Client: The target is a lipoyl-binding domain-containing protein from Bacteria.
Target sequence: MPGVIVEVRVEPGQEVAKGDILLILEAMKMQNEIRAADAGVVSAVHVAAHDTVGGGDKLVEFAPAAAAEE
Starting nanobody: QVQLQESGGGLVQAGGSLRLSCAASGNISSLNPSGWYRQAPGKERELVAGIDSFGRTNYADSVKGRFTISRDNAKNTVYLQMNSLKPEDTAVYYCAVIVFRTRDRIRFEFYWGQGTQVTVSS
Every structure and every change in binding discussed here is predicted, not measured.

Client: Does S to N at position 34 strengthen the predicted binding of the binder to the target?

Consultant: No, predicted binding stays about the same, so S34 is kept. Residues are numbered sequentially along each chain. Position 34 is in CDR1, where the binder's S34 only brushes the target's M28 and M30, and N34 does the same. Both side chains are small to medium and polar, which probably explains why so little changes at this lightly used spot.

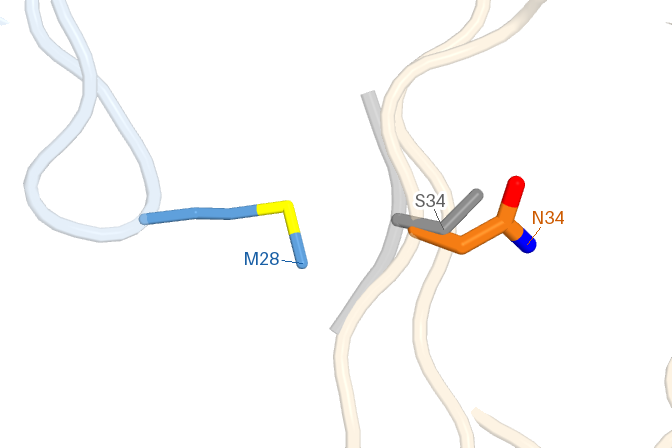
Close-up of S to N at position 34, with the old side chain in gray, the new one in orange and the target's M28 in blue. Each close-up shows one of several predicted models, with close polar atoms joined by dashes; some don't hold up in repeat predictions, and the text doesn't count them.

Client: I'm thinking about I to Y at position 51, in CDR2. Worth it?

Consultant: Probably not; binding is predicted to fall, and I51 stays. Both I51 and Y51 touch only the target's M30, and lightly. Elsewhere the binder gains contacts: S53 hydrogen-bonds to the backbone of the target's E33, F54 rests against E33, and F108 reaches L59. It loses F100's contact with N32. On balance the contacts don't explain the drop. The bulk of an aromatic ring at 51 may be the trouble, but that is only an inference.

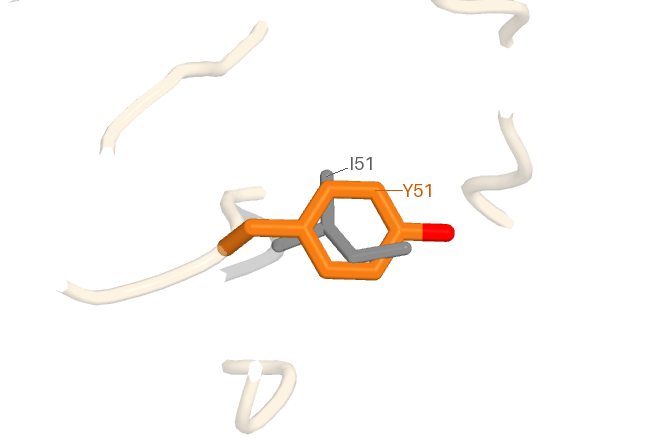
Close-up of I to Y at position 51, with the old binder laid onto the new pose and no target residue close enough to be drawn.

Client: Next, three swaps at once: D to K at position 52, I to S at 106 and F to V at 110. Is this variant predicted to be a stronger binder than the best design so far?

Consultant: No, it is predicted to be weaker, so none of the three is carried forward. In the best design so far, D52 in CDR2 sits against the target's M30. I106 in CDR3 is buried among L22, I34, L59, V60 and F62, and its backbone hydrogen-bonds to L59 and V60. F110, also in CDR3, covers M1 and M28. The variant's placement on the target is too uncertain to read new contacts. A small polar S amid those greasy residues is a plausible weakness, but the swaps came together and the blame can't be divided.

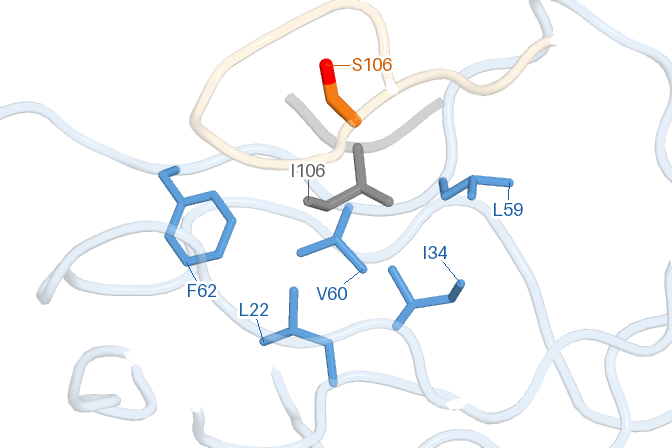
Close-up of I to S at position 106, with the target's L22, I34, L59, V60 and F62.

Client: Suppose R to H at position 56, in CDR2, were present. Would this be predicted to make a poorer binder of the target?

Consultant: No, the prediction is about as good as before, and R56 stays. The binder's R56 lightly touches the target's M30 and Q31; H56 keeps only the light touch on M30. R56 had no strong contact to give up, which probably explains why the shorter side chain costs nothing noticeable.

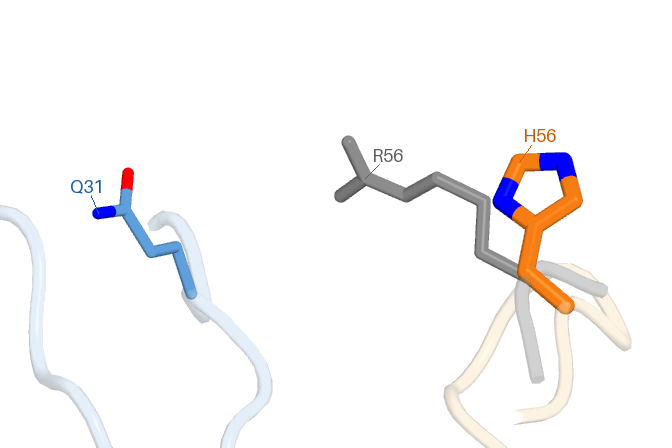
Close-up of R to H at position 56, with the target's Q31.

Client: After I to V at position 106, is the binder predicted to bind the target more or less avidly?

Consultant: More avidly, by prediction, so V106 is carried forward. This is the CDR3 residue surrounded by greasy target side chains. V106 gives up L22 but still lies against I34, L59, V60 and F62, and its backbone keeps the hydrogen bonds to L59 and V60. Elsewhere, the binder's R103 gains a salt bridge with the target's D38. V is slightly smaller than I and just as greasy, so it may simply fit this pocket better.

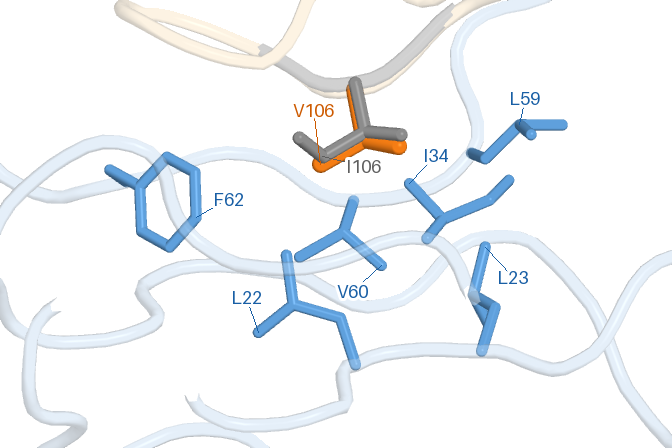
Close-up of I to V at position 106, with the target's L22, L23, I34, L59, V60 and F62.

Client: Explain whether the G to Y variant at position 35 is predicted to gain or lose affinity for the target compared with the best design so far.

Consultant: It is predicted to lose affinity, and by a large margin, so G35 stays. G35 is in CDR1 and only grazes the target's M28. Y35 makes more contact, lying against M30 and hydrogen-bonding to N32, while the binder's N58 also settles against M30. The added contacts therefore don't explain the result. G has no side chain, so a likely reading is that a large ring is too bulky here.

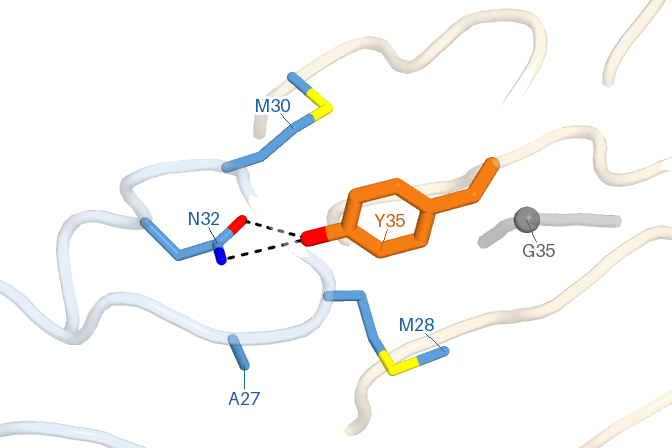
Close-up of G to Y at position 35, with the target's A27, M28, M30 and N32.

Client: Back to position 51. Does I to L there strengthen predicted binding to the target?

Consultant: No, predicted binding stays about the same, and I51 remains. L51 touches the target's M30 as lightly as I51 does. I and L are both greasy and equal in size, which probably explains the tie. It also fits the earlier result with Y, a larger aromatic side chain, at this position.

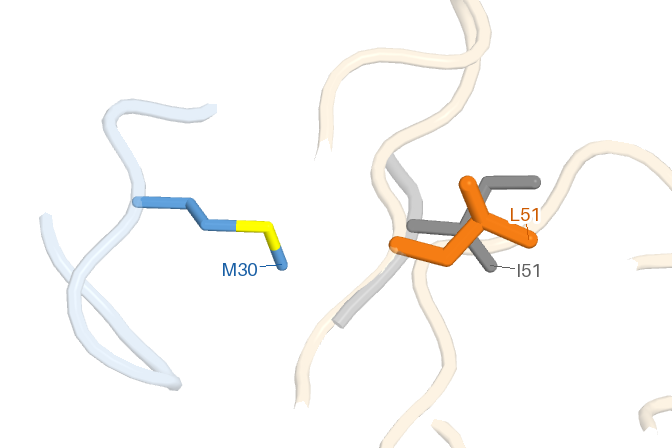
Close-up of I to L at position 51, with the target's M30.

Client: I'm thinking about another trio: S to I at position 34, D to L at 52 and V to F at 106. Worth it?

Consultant: Probably not; binding is predicted to fall a long way, and all three are dropped. Before the swaps, S34 brushes the target's M28 and M30, D52 rests against M30, and V106 sits among I34, L59, V60 and F62 with its two backbone hydrogen bonds. Afterwards the modelled pose is too unsure to say what touches what. F106 is greasy but much larger than V, so crowding is one possible cause. The swaps arrived together, so that remains a guess.

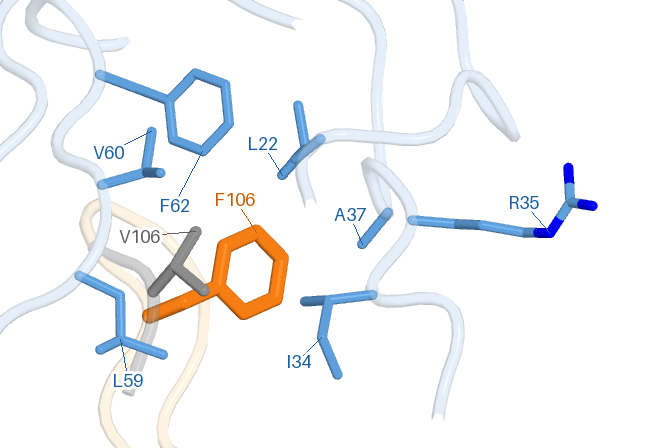
Close-up of V to F at position 106, with the target's L22, I34, R35, A37, L59, V60 and F62.

Client: Now G to L at position 35, N to R at 58 and D to T at 104, all together. Is that variant predicted to be a stronger binder than the best design so far?

Consultant: No, it is predicted to be far weaker, and the best design so far is unchanged. G35 in CDR1 grazes the target's M28. N58 in CDR2 lightly touches M28, K29 and M30. D104 in CDR3 hydrogen-bonds through its backbone to the backbone of F62. None of the new side chains can be placed with confidence. Bulk at 35 is a reasonable suspect, since Y alone did badly there, but this trio doesn't separate it from the other two swaps.

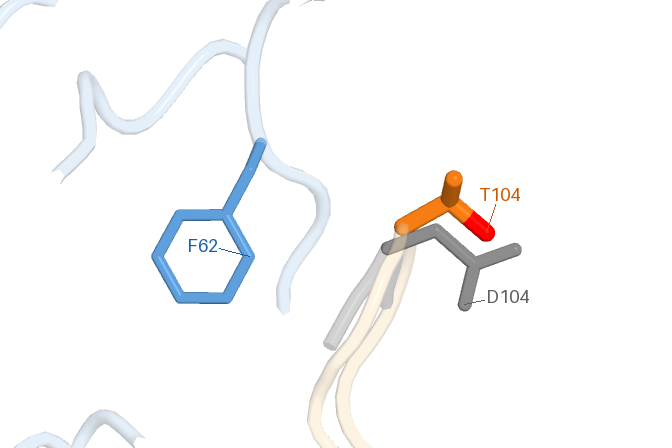
Close-up of D to T at position 104, with the target's F62.

Client: Suppose T to I at position 102, in CDR3, were present. Would this be predicted to make a poorer binder of the target?

Consultant: Yes, a poorer one by prediction, so T102 stays. T102 lightly touches the target's I34, R35, A37 and F62. I102 settles more firmly, but on A37 alone. The swap replaces a polar side chain with a purely greasy one, so this spot probably rewards polarity more than extra greasy contact.

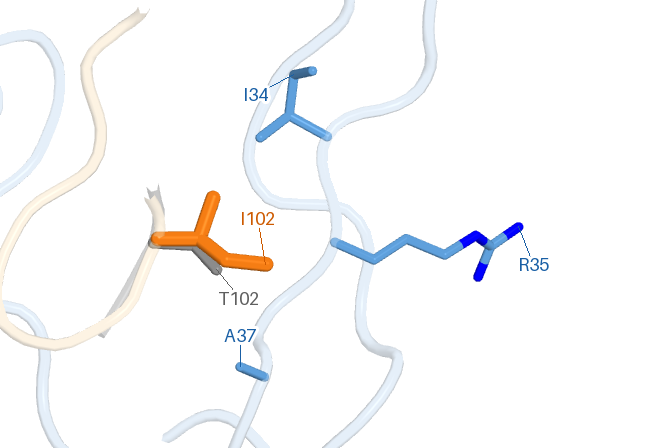
Close-up of T to I at position 102, with the target's I34, R35 and A37.

Client: After F to M at position 108, is the binder predicted to bind the target more or less avidly?

Consultant: Apparently neither; predicted binding looks unchanged, and F108 is kept. F108 is a CDR3 residue lying against the target's L25, V53, G54 and G55, with a backbone hydrogen bond to G56. M108 keeps all of that except G55. Further away, the binder's P33 loses N32, and D104 loses its backbone hydrogen bond to F62. M is also large and greasy, which probably lets it stand in for F.

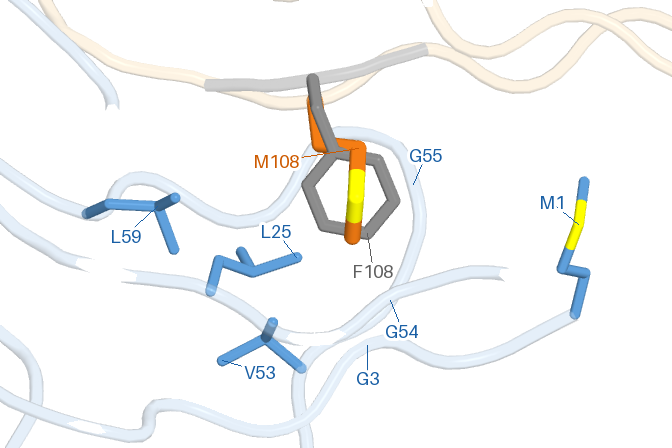
Close-up of F to M at position 108, with the target's M1, G3, L25, V53, G54, G55 and L59.

Client: Explain whether the A to T variant at position 96 is predicted to gain or lose affinity for the target compared with the best design so far.

Consultant: It is predicted to gain affinity, so T96 joins V106 in the best design so far. Position 96 is at the start of CDR3, and both A96 and T96 merely brush the target's M28. The visible changes are elsewhere: the side chain of the binder's T102 now hydrogen-bonds to the backbone of the target's R35 and A37, while F110 loses M28. Any benefit therefore seems indirect, and the contacts don't show how position 96 brings it about.

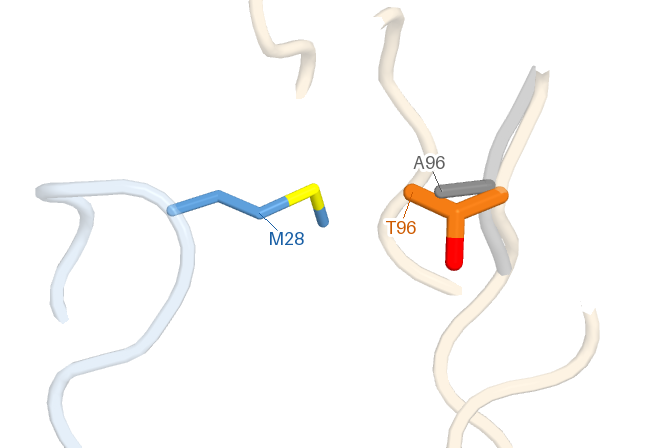
Close-up of A to T at position 96, with the target's M28.

Client: Does F to T at position 108 strengthen predicted binding to the target?

Consultant: No, predicted binding gets weaker, and F108 stays. In the best design so far, F108 covers the target's L25, V53, G54, G55 and L59. T108 loses all of those side-chain contacts and keeps only the backbone hydrogen bond to G56. The binder's T102 also loses its hydrogen bonds to R35 and A37. In partial exchange, N58 hydrogen-bonds to the backbone of M28, and F110 moves against G54 and G55. T is probably too small and too polar to fill a greasy site that both F and M can cover.

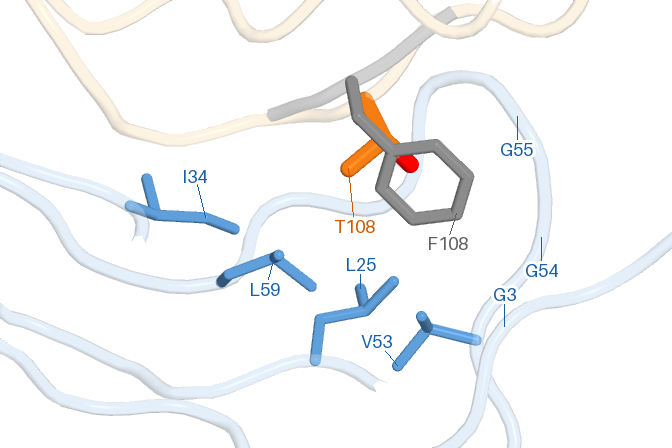
Close-up of F to T at position 108, with the target's G3, L25, I34, V53, G54, G55 and L59.

Client: I'm thinking about T to D at position 102, V to S at 106 and E to D at 109, all in CDR3. Worth it?

Consultant: Probably not; binding is predicted to fall a long way, and none of the three is kept. T102's side chain had hydrogen bonds to the backbone of the target's R35 and A37; D102 holds no steady contact. V106 had I34, L59, V60 and F62 around it; S106 keeps only V60, now with a side-chain hydrogen bond to that residue's backbone. D109 preserves E109's hydrogen bond to the backbone of G56. Also lost are F100's contact with N32, R103's salt bridge with D38, and D104's backbone hydrogen bond to F62. Losing greasy cover at 106 probably matters, though the trio can't prove it.

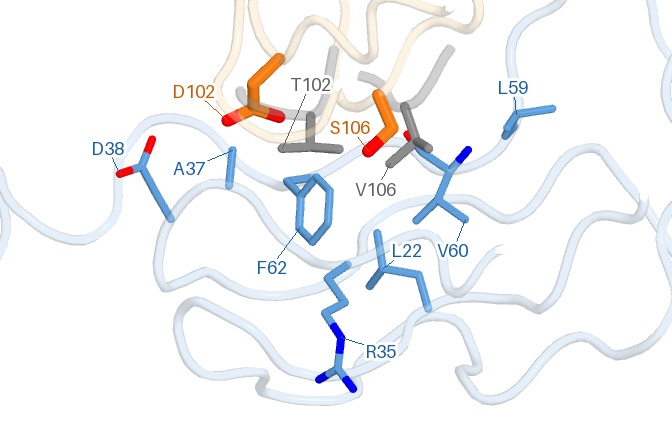
Close-up of V to S at position 106 and T to D at position 102, with the target's L22, R35, A37, D38, L59, V60 and F62.

Client: Next, F to Y at position 54 in CDR2, with D to S at 104 and R to F at 105 in CDR3. Is this variant predicted to be a stronger binder than the best design so far?

Consultant: Yes, stronger by prediction, and all three swaps are carried forward. F54 only skims the target's E33, whereas Y54 rests against E33 and hydrogen-bonds to E33 and R35. S104 keeps D104's backbone hydrogen bond to F62, and F105 covers K58 and E61 just as R105 did. The cost is T102's hydrogen bond to R35 and R103's salt bridge with D38. Y's hydroxyl, which F lacks, plausibly helps beside charged residues, but the credit belongs to the trio until a swap is tested alone.

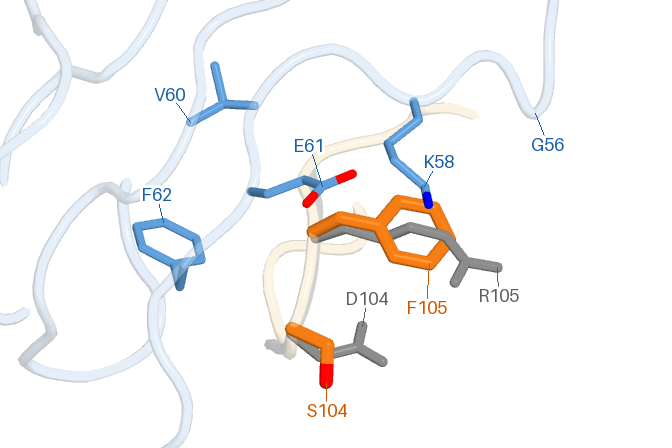
Close-up of R to F at position 105 and D to S at position 104, with the target's G56, K58, V60, E61 and F62.

Client: Suppose position 105 went from F back to R, with Y54 and S104 left in place. Would this be predicted to make a poorer binder of the target?

Consultant: No, the prediction is about as good as before, and F105 stays. Both side chains lie against the target's K58 and E61, although R105 puts its positive charge near that of K58. T102 regains its hydrogen bond to the backbone of R35 and rests against that residue, and R103 touches A37. Against this, V106 loses I34 and L59. E61's negative charge may offset the clash of like charges. So F105 doesn't appear to account for the previous gain by itself.

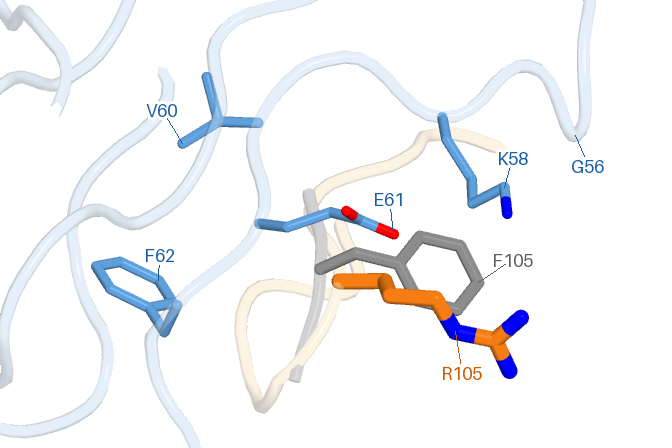
Close-up of F to R at position 105, with the target's G56, K58, V60, E61 and F62.

Client: After T to W at position 102, is the binder predicted to bind the target more or less avidly?

Consultant: Less avidly, by prediction, so T102 remains. T102's side chain hydrogen-bonds to the backbone of the target's A37. W102 instead spreads over I34, R35 and A37. Meanwhile F100 loses N32, S104 loses its backbone hydrogen bond to F62, and V106 loses I34. As with I at this position, more greasy surface doesn't make up for the loss of a small polar side chain; W's bulk may also disturb its neighbours.

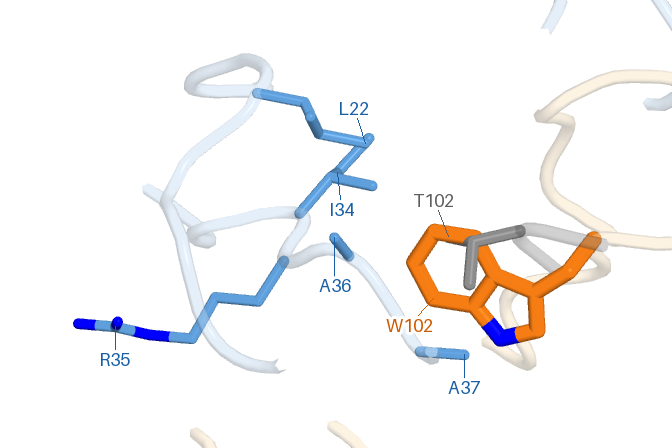
Close-up of T to W at position 102, with the target's L22, I34, R35, A36 and A37.

Client: Explain whether the F to L variant at position 105 is predicted to gain or lose affinity for the target compared with the best design so far.

Consultant: It is predicted to lose affinity, so F105 stays. L105 still rests against the target's K58 and E61, and the only listed loss is V106's contact with I34. That loss also occurred with R105, which held level, so it doesn't explain the drop. L has neither F's aromatic ring nor R's charge, and one or the other may be needed between two charged residues.

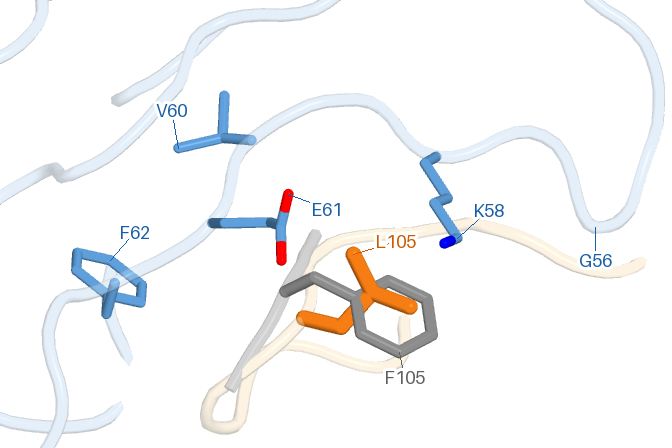
Close-up of F to L at position 105, with the target's G56, K58, V60, E61 and F62.

Client: Does F to T at position 110 strengthen predicted binding to the target?

Consultant: No, predicted binding stays about the same, and F110 is kept. Both F110 and T110, late in CDR3, rest against the target's M1. With T110, the binder's T96 also reaches M1, F100 reaches L25, and R103 regains its salt bridge with D38, while F108 loses L59. Those gains may make up for the smaller, less greasy side chain.

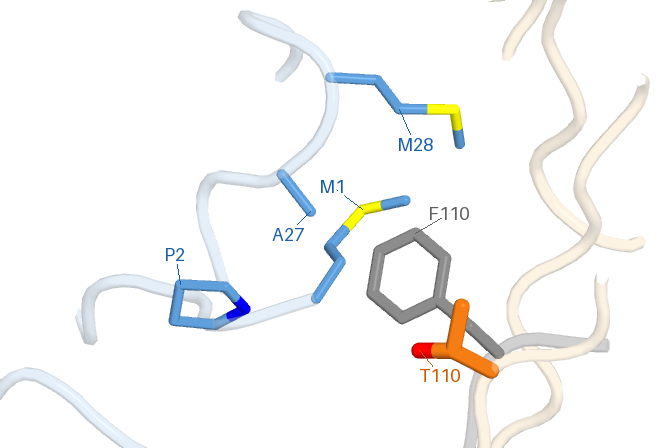
Close-up of F to T at position 110, with the target's M1, P2, A27 and M28.

Client: Which design finishes as the overall best?

Consultant: The one carrying V106, T96, Y54, S104 and F105. It is predicted to bind far better than the starting design.
Final nanobody: QVQLQESGGGLVQAGGSLRLSCAASGNISSLNPSGWYRQAPGKERELVAGIDSYGRTNYADSVKGRFTISRDNAKNTVYLQMNSLKPEDTAVYYCTVIVFRTRSFVRFEFYWGQGTQVTVSS

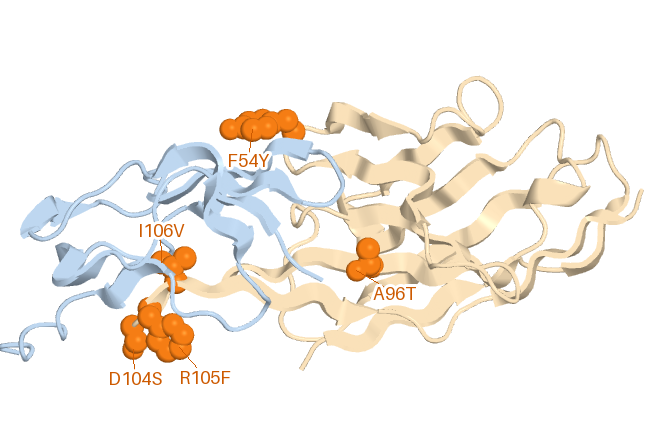
The whole final complex, with the target in pale blue, the binder in pale orange and the side chains that differ from the start as orange spheres.

Client: So what does this target want from a binder?

Consultant: The predictions favor a greasy CDR3 core with polar contacts around it. At 106, they favor a compact greasy V against the target's I34, L59, V60 and F62; S and F appear only in losing combinations. At 108, a large greasy F or M suits L25, V53 and G54, while T is too little.

At 102, keep the small polar T near R35 and A37: I and W each do worse, and D falls within a losing trio. At 105, F or R serves beside K58 and E61, but L doesn't. At 104, the backbone bond to F62 is the main visible contact; S sits in a winning trio and T in a losing one, so the side chain's own effect is unsettled.

In CDR2, Y54 looks promising beside E33 and R35, though it was never tested alone. T96 helps for reasons the contacts leave unclear. Position 51 accepts I or L but not Y, and 35 should stay G, since Y there costs a great deal. Positions 34, 56 and 110 each tolerate a single swap, to N, H and T respectively, so they offer some freedom but no predicted gain so far.

The broader caution is that extra contacts alone don't ensure better predicted binding: Y35 and W102 both add them and still lose.